# Side-chain swaps in a minibinder against a Bacillales helix-turn-helix regulator

A lone tyrosine stood out in the largely helical binding site on the target, a helix-turn-helix transcriptional regulator from Bacillales. Aliphatic and charged side chains made up most of the surrounding surface. The starting design was a 92-residue minibinder with four helices.

Target sequence: MLGTRLKALRIKKNLTQKQLAEKINVTNVSVSGYESGNRTPDTDTLQLIADFFEVSTDYLLGRSNHPQLTAEKDLEVDAEVDELMKILEAMPLEERKEMEARILAYAQGLADAKKRK

Starting binder: SSRVVDRFLRLRSLRSLIRYVARSILRNPKAIDSGLASLAALRVALRAGPGDPVAMARLDAAIARFFEVMLAIEAAGELSPDDDEEDEDDDQ

A model of the two together, with the target as the first chain:
Amino acid sequence: MLGTRLKALRIKKNLTQKQLAEKINVTNVSVSGYESGNRTPDTDTLQLIADFFEVSTDYLLGRSNHPQLTAEKDLEVDAEVDELMKILEAMPLEERKEMEARILAYAQGLADAKKRK
Amino acid sequence: SSRVVDRFLRLRSLRSLIRYVARSILRNPKAIDSGLASLAALRVALRAGPGDPVAMARLDAAIARFFEVMLAIEAAGELSPDDDEEDEDDDQ
Repeated sequence: MLGTRLKALRIKKNLTQKQLAEKINVTNVSVSGYESGNRTPDTDTLQLIADFFEVSTDYLLGRSNHPQLTAEKDLEVDAEVDELMKILEAMPLEERKEMEARILAYAQGLADAKKRK
Repeated sequence: SSRVVDRFLRLRSLRSLIRYVARSILRNPKAIDSGLASLAALRVALRAGPGDPVAMARLDAAIARFFEVMLAIEAAGELSPDDDEEDEDDDQ
């Protein structure tokens, strides 16, 4: 997980492995190893990577799917979403369709209002 | 243009829409309290279900508040770059 996320972050900033290595004070061989999964950065290097890219260490380690959320907050998002979906799923189908349509219609109305610009 | 509104149009499922808004709320320390209040209000209104005109008006208000938190985050310039530019091939 770390290797693929690190490579994506590096490419997004338009950096070579050597340029990234200079920014986080390691060798290009180390960066290549991190991205391939052949090496694991130590705690200090992981923190430097997280700081440089402005992401959480939990994101780098695959504990969170959102770059700036801790694993705890990412789980809280999922729990809130699940709770709302359970309420809708407990409704009779006709009522569920009406509620879902109301929510989706609001989002469409916002899009229609913005088209005037 | 509004990147929030563009994202609403691309997200085809209600689950994805709710997740997008909830993540943006919980990421933003300034929006967390009002955002959690908007989620709670939506939950209460959905539990009441379809009913008399007062219940439906409260549902519409809760829906509006929930999405408007996201628009307020965008208007304040507080959207994450990841919210704007992530690859979106499935649920986040």

All structures and outcomes described here were computed, and none was confirmed by experiment. Each variant introduced one or more swaps into the best binder so far, termed the incumbent, and its swaps were carried forward only if it ranked higher.

## Helix 4, the tail and the central interface

Introducing E68D into helix 4 was predicted to preserve affinity for the target. Binder E68 had formed a hydrogen bond with target Y106, whereas aspartate, one methylene shorter, found no stable partner. That bond appeared dispensable, and the starting design remained the incumbent.

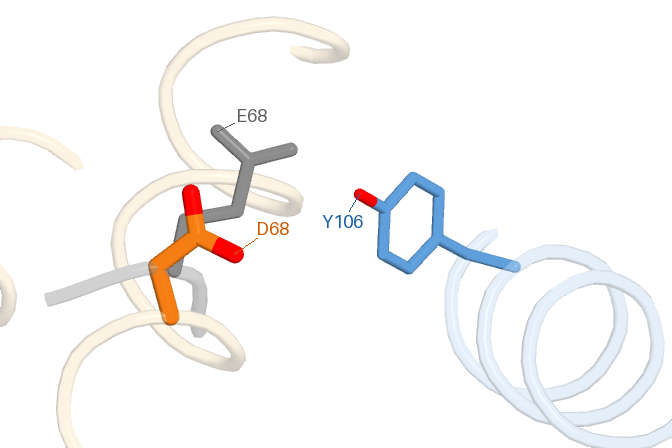
E68D is shown beside target Y106, with the old side chain gray, the new one orange and target residues blue. Each close-up shows one of several predicted models, with close polar atoms joined by dashes; a bond that most other predictions lack is treated as absent in the text.

When E86L was applied to the binder's acidic tail, modelled binding persisted essentially unchanged. The glutamate had only grazed target P67, and leucine made no lasting contact, suggesting that the added hydrophobic group had no surface to cover.

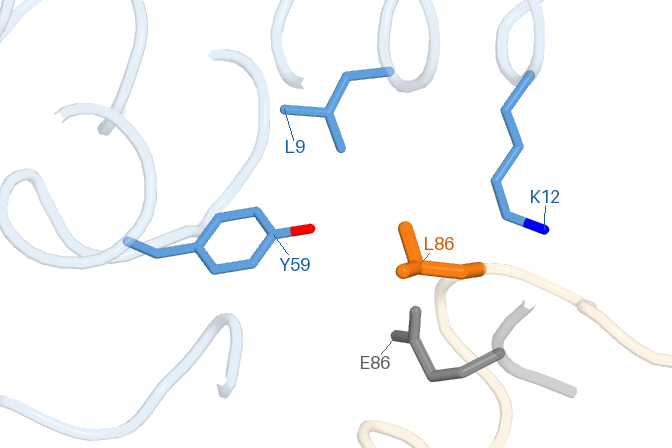
E86L is shown with target L9, K12 and Y59, the old binder superimposed on the new pose.

Relative to the incumbent, L9W/L14Q/R43G made the predicted interaction far weaker. Binder L9 in helix 1 had rested on target A111, and L14 in helix 2 on target E100 and I103. Binder R43 in helix 3 had paired with target E80 while lying against L84 and I87. The variant could not be placed reliably on the target, so its contacts were unknown. Disturbing three helices at once plausibly removed too much support, but no single swap could be blamed.

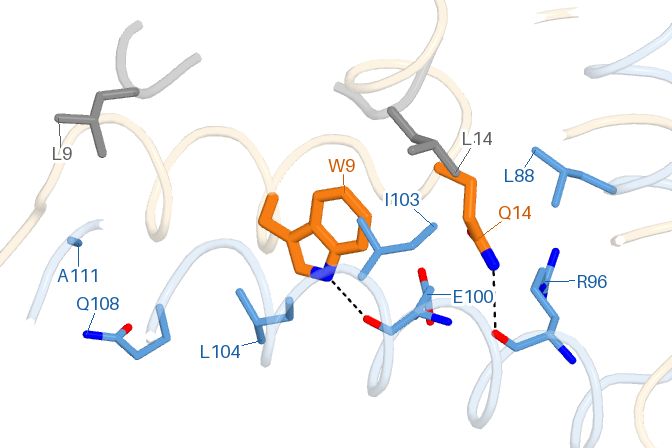
L14Q and L9W are shown with target L88, R96, E100, I103, L104, Q108 and A111.

## Helix 2 and the flanks of the site

Introducing L26R into helix 2 raised the predicted affinity. Leucine had contacted only target V77. Arginine kept that contact, lay against target H66 and L69, hydrogen-bonded to H66 and the D74 backbone, and formed salt bridges with D74 and D78. Its aliphatic stem and charged tip seemed well suited to this mixed nonpolar and acidic patch. The pose also shifted, bringing binder L14 against target L88, so the gain may not have been entirely local. This variant became the incumbent.

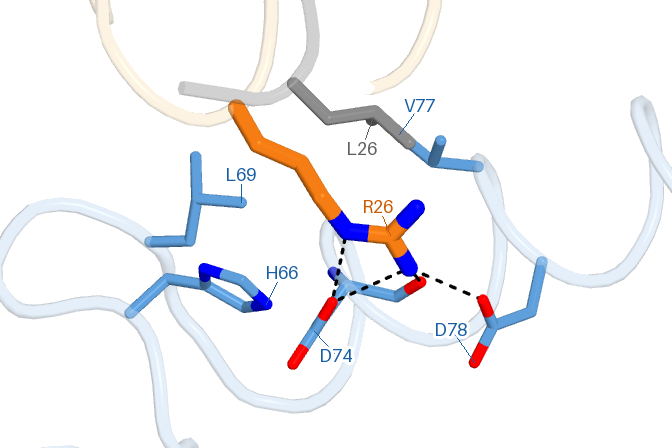
L26R is shown with target H66, L69, D74, V77 and D78, the old binder superimposed on the new pose.

When S2N was applied to the N-terminal loop, computed binding stayed about the same. Asparagine settled against target K114, which serine had only brushed, but this peripheral contact apparently added little.

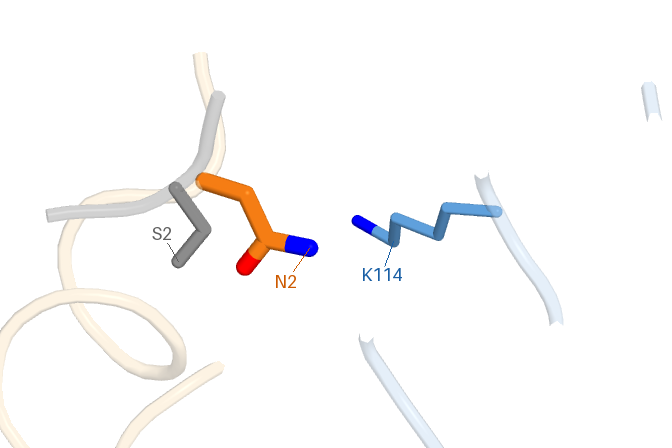
S2N is shown beside target K114.

Relative to the incumbent, R19T/P50V/F67Y made the predicted interaction neither stronger nor weaker. In helix 2, binder T19 largely gave up arginine's contact with target M85. Binder V50, in a loop, kept proline's contact with target E95 and added a backbone hydrogen bond to it, along with packing against M99. In helix 4, binder Y67 retained target Y106 and L110 but lost I103 and A107. These gains and losses may have cancelled.

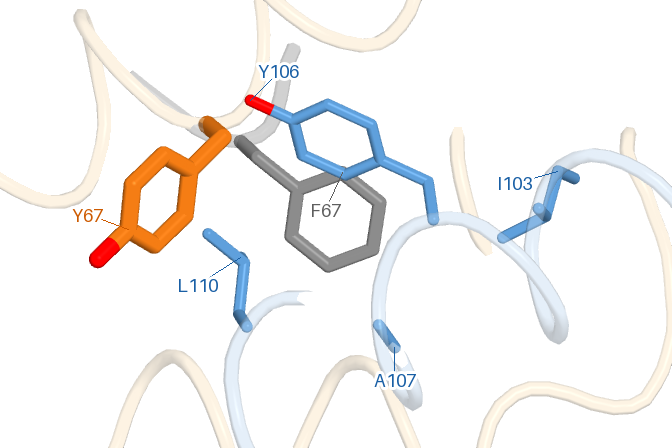
F67Y is shown with target I103, Y106, A107 and L110.

## Helix 3 and the target's C-terminal end

Introducing L39V into helix 3 lowered the predicted affinity. Leucine had packed against target E80 and L84, both of which the shorter valine scarcely reached. New contacts elsewhere, including a salt bridge from binder R15 to target E89, did not compensate. Side-chain reach probably mattered here, although valine's lower helix propensity could also have contributed.

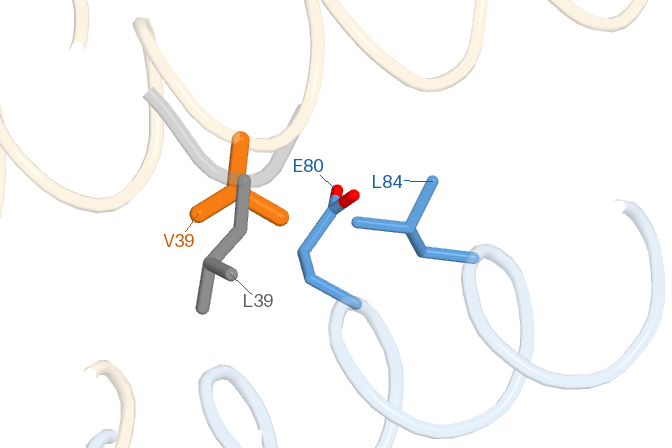
L39V is shown with target E80 and L84.

When V5F was applied to helix 1, modelled binding strengthened. Valine had lain against target L110 and A111, whereas phenylalanine reached K114 and K115, whose methylene chains offered a plausible surface for an aromatic ring. Binder L9 also regained target A111, and binder L46 met target L88, so the benefit may have been distributed. F5 joined R26 in the incumbent.

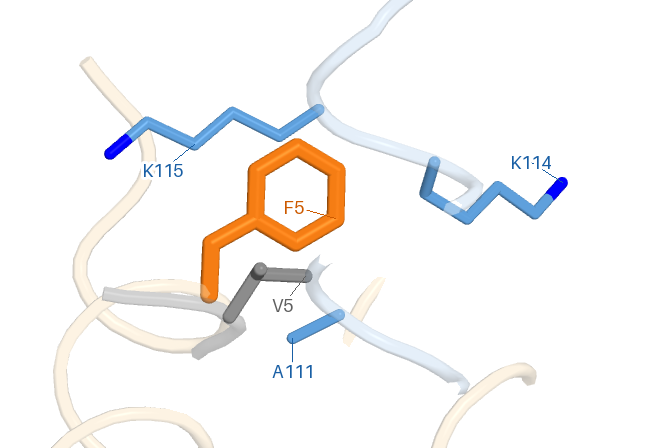
V5F is shown with target A111, K114 and K115, the old binder superimposed on the new pose.

Relative to the incumbent, L36A left the predicted interaction about as strong. Truncating this helix 3 leucine removed its packing against target E76 and V77. Those contacts seemed less important than the ones made by binder L39, a helical turn away.

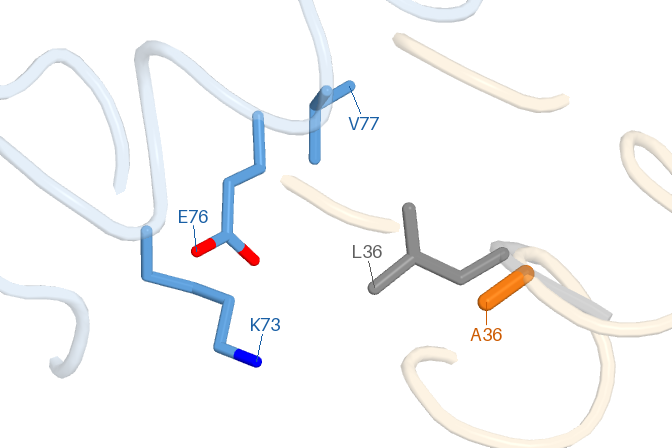
L36A is shown with target K73, E76 and V77.

Introducing F5V/D60Y/E68R raised the predicted affinity. The restored binder V5 contacted target A111 and K114 in place of K114 and K115. In helix 4, binder Y60 gave up aspartate's salt bridge with target R102, kept the packing against Y106 and added a backbone hydrogen bond to it. Binder E68 had by then paired with target K114, but R68 had no stable partner. Elsewhere, binder R43 gained target I87, and binder P50 formed a backbone hydrogen bond with target R102.

The new packing and backbone contacts may have outweighed the lost charge pairs, although no swap could be credited alone. The new incumbent carried R26, Y60 and R68, with valine back at position 5.

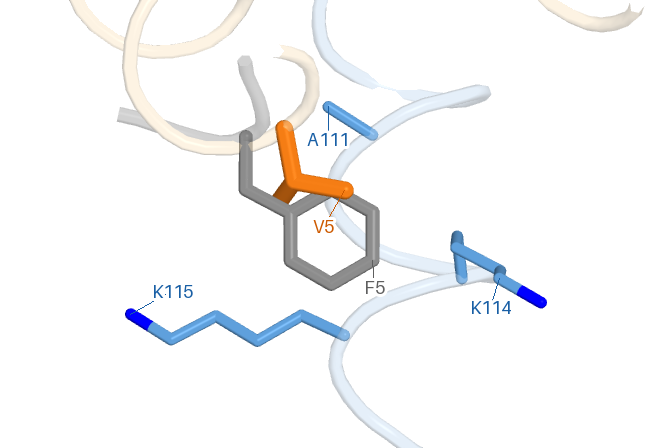
F5V is shown with target A111, K114 and K115.

## The target loop and the start of binder helix 4

When L17I/R26P/L39G was applied, computed binding weakened. In helix 2, binder I17 packed against target L104, whereas leucine had only skimmed I103. Binder P26 stayed against target H66 and L69 but lost the hydrogen bond to H66 and the salt bridge with D78. Binder G39 hardly reached target E80 and L84, echoing L39V. Proline and glycine also tend to destabilize helices, so both lost contacts and poorer helical structure were possible causes.

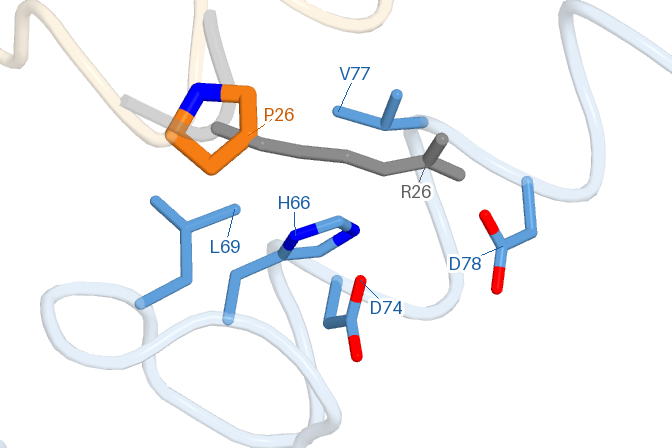
R26P is shown with target H66, L69, D74, V77 and D78.

Relative to the incumbent, L59Y in helix 4 made the predicted interaction weaker. Leucine had sat against target I103, but tyrosine, despite its size, made only glancing contact. The backbone hydrogen bond from binder L11 to target Q108 also disappeared. The rigid, polar-tipped ring probably fitted this aliphatic surface less well.

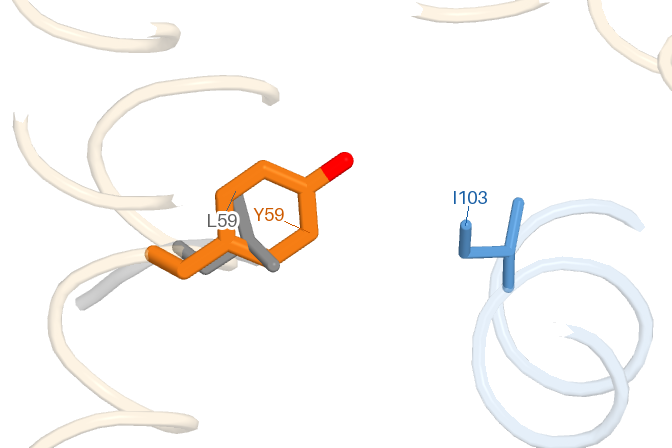
L59Y is shown beside target I103.

Introducing M56R into helix 4 sharply lowered the predicted affinity. Methionine had packed against target M99 and R102. Arginine lost that packing and placed a positive charge close to R102, so repulsion probably compounded the loss of a nonpolar contact. The side chain that had suited the acidic surroundings of binder position 26 thus appeared poorly matched to this basic neighbor.

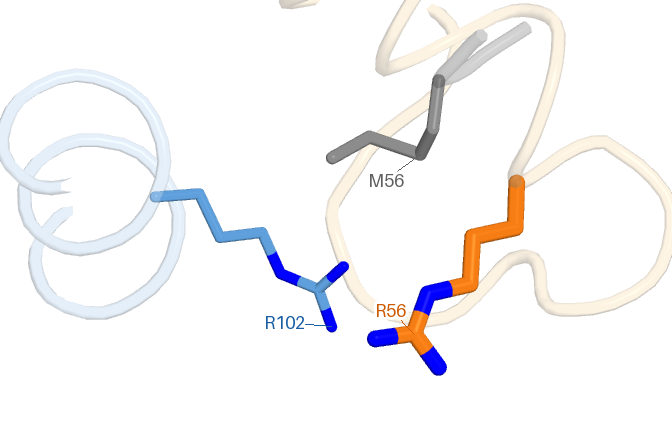
M56R is shown beside target R102, the old binder superimposed on the new pose.

## Along the target's C-terminal helix

When Y60W was applied to helix 4, modelled binding held steady. Tryptophan kept the packing and backbone hydrogen bond with target Y106 and spread onto R102 and I103, while binder M56 lost its contact with target R102. The larger ring may simply have redistributed the packing, and Y60 was retained.

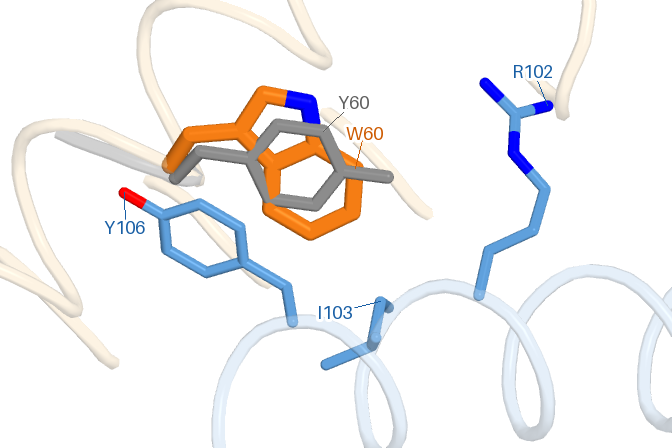
Y60W is shown with target R102, I103 and Y106.

Relative to the incumbent, F8M in helix 1 made no appreciable difference to the predicted interaction. Both side chains rested on target A107, suggesting that this small nonpolar contact did not require an aromatic ring.

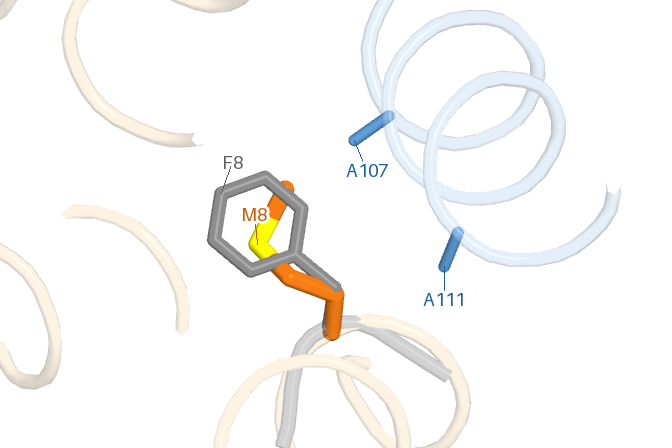
F8M is shown with target A107 and A111.

Introducing L14I into helix 2 maintained the predicted affinity. Isoleucine preserved the packing against target L88, E100 and I103 and the backbone hydrogen bond to E100, and it additionally touched M99. This largely hydrophobic patch seemed to accept either branching pattern.

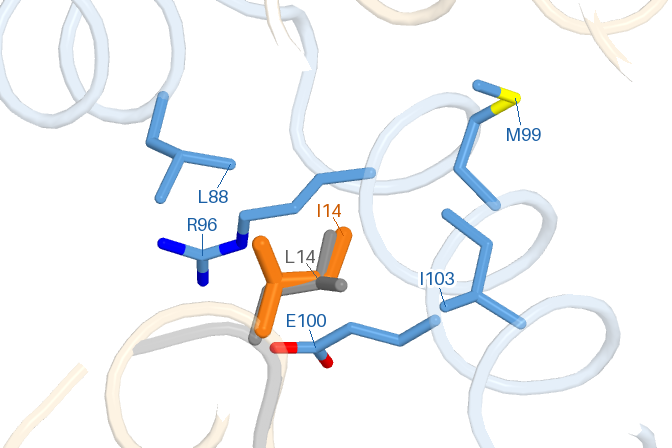
L14I is shown with target L88, R96, M99, E100 and I103.

## The charged rim and adjoining surfaces

When R15D/Y60N/A64L was applied, computed binding was essentially unchanged. In helix 2, binder D15 kept the contact with target M85 and removed a positive charge from the vicinity of target R96. In helix 4, binder L64 retained alanine's contact with target L110 but lost Y106. Binder N60 preserved both the packing and the backbone hydrogen bond with target Y106. Position 60 therefore might not have needed a ring, although the accompanying swaps could have masked a cost.

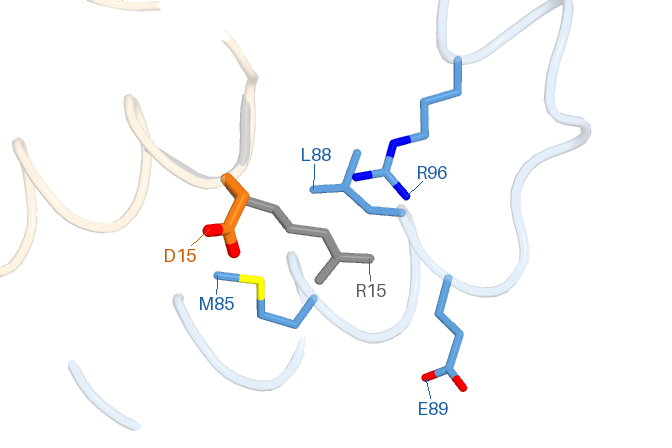
R15D is shown with target M85, L88, E89 and R96.

Relative to the incumbent, L9W/I63L/F67V weakened the predicted interaction. In helix 1, binder W9 contacted target Q108 and D112 instead of A111. In helix 4, binder L63 traded isoleucine's packing against target Y106 for marginal contacts with I103, Y106 and L110. Binder V67 kept target L110 but lost A111 and K114. Looser packing along this target helix was a likely explanation. L9W had now appeared in two unfavorable variants, though in neither case alone.

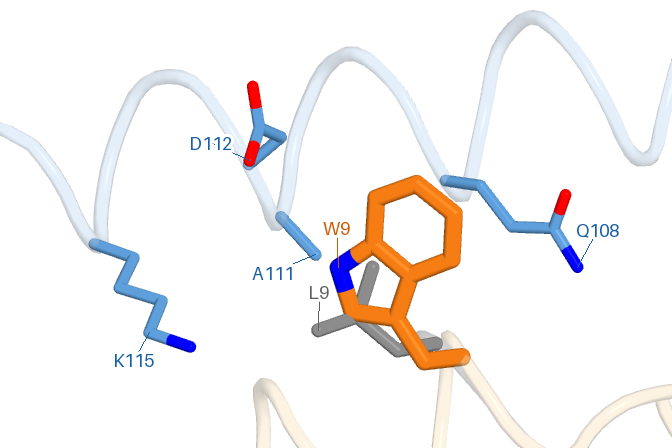
L9W is shown with target Q108, A111, D112 and K115.

Introducing L9E/R26Q/R43K kept the predicted affinity about level. Binder E9 exchanged leucine's contact with target A111 for a salt bridge with K115. Binder Q26 retained the packing and hydrogen bond with target H66 but lost L69 and D78. Binder K43 stayed against target L84 and I87 and formed salt bridges with both E80 and E83. Either the new charge pairs offset the lost one, or the bond to target H66 may have supplied much of the benefit at position 26.

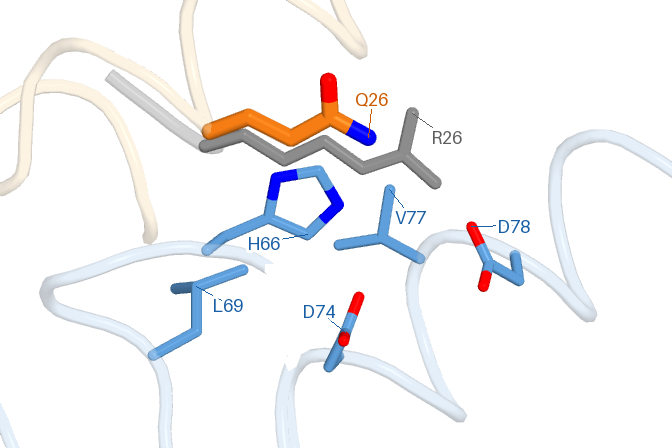
R26Q is shown with target H66, L69, D74, V77 and D78.

## The whole interface

The best design overall arose from the F5V/D60Y/E68R variant and differed from the start by L26R/D60Y/E68R. Its interface was modelled with confidence, and its predicted binding was far better than that of the starting design.

Final binder: SSRVVDRFLRLRSLRSLIRYVARSIRRNPKAIDSGLASLAALRVALRAGPGDPVAMARLYAAIARFFRVMLAIEAAGELSPDDDEEDEDDDQ

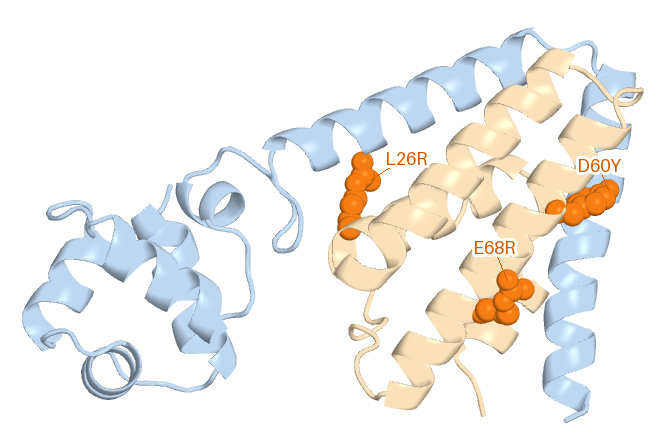
The final complex is shown with the target pale blue, the binder pale orange and the side chains that differ from the start as orange spheres.

The predictions favored a binder that covered the target's nonpolar helical faces and met its polar borders with long, complementary side chains. Single swaps most clearly supported leucine at binder position 39 against target E80 and L84, methionine at 56 against target M99 and R102, and leucine at 59 against target I103. At binder position 26 they favored arginine, which reached target H66 and D78, although glutamine was tolerated in combination.

More tentatively, the predictions favored leucine or isoleucine at binder position 14, a long basic residue at 43 near target E80, and isoleucine at 63 and an aromatic ring at 67 along the target's C-terminal helix. Binder position 60 accepted several neutral residues that maintained contact with target Y106, while positions 2, 8, 36 and 86 tolerated the swaps tried. The changes to avoid were, above all, a positive charge at binder position 56 beside target R102, followed by a shorter side chain at 39 or a bulky ring at 59. Combinations that put glycine or proline into contacting helices, or stripped packing from several positions at once, were also disfavored.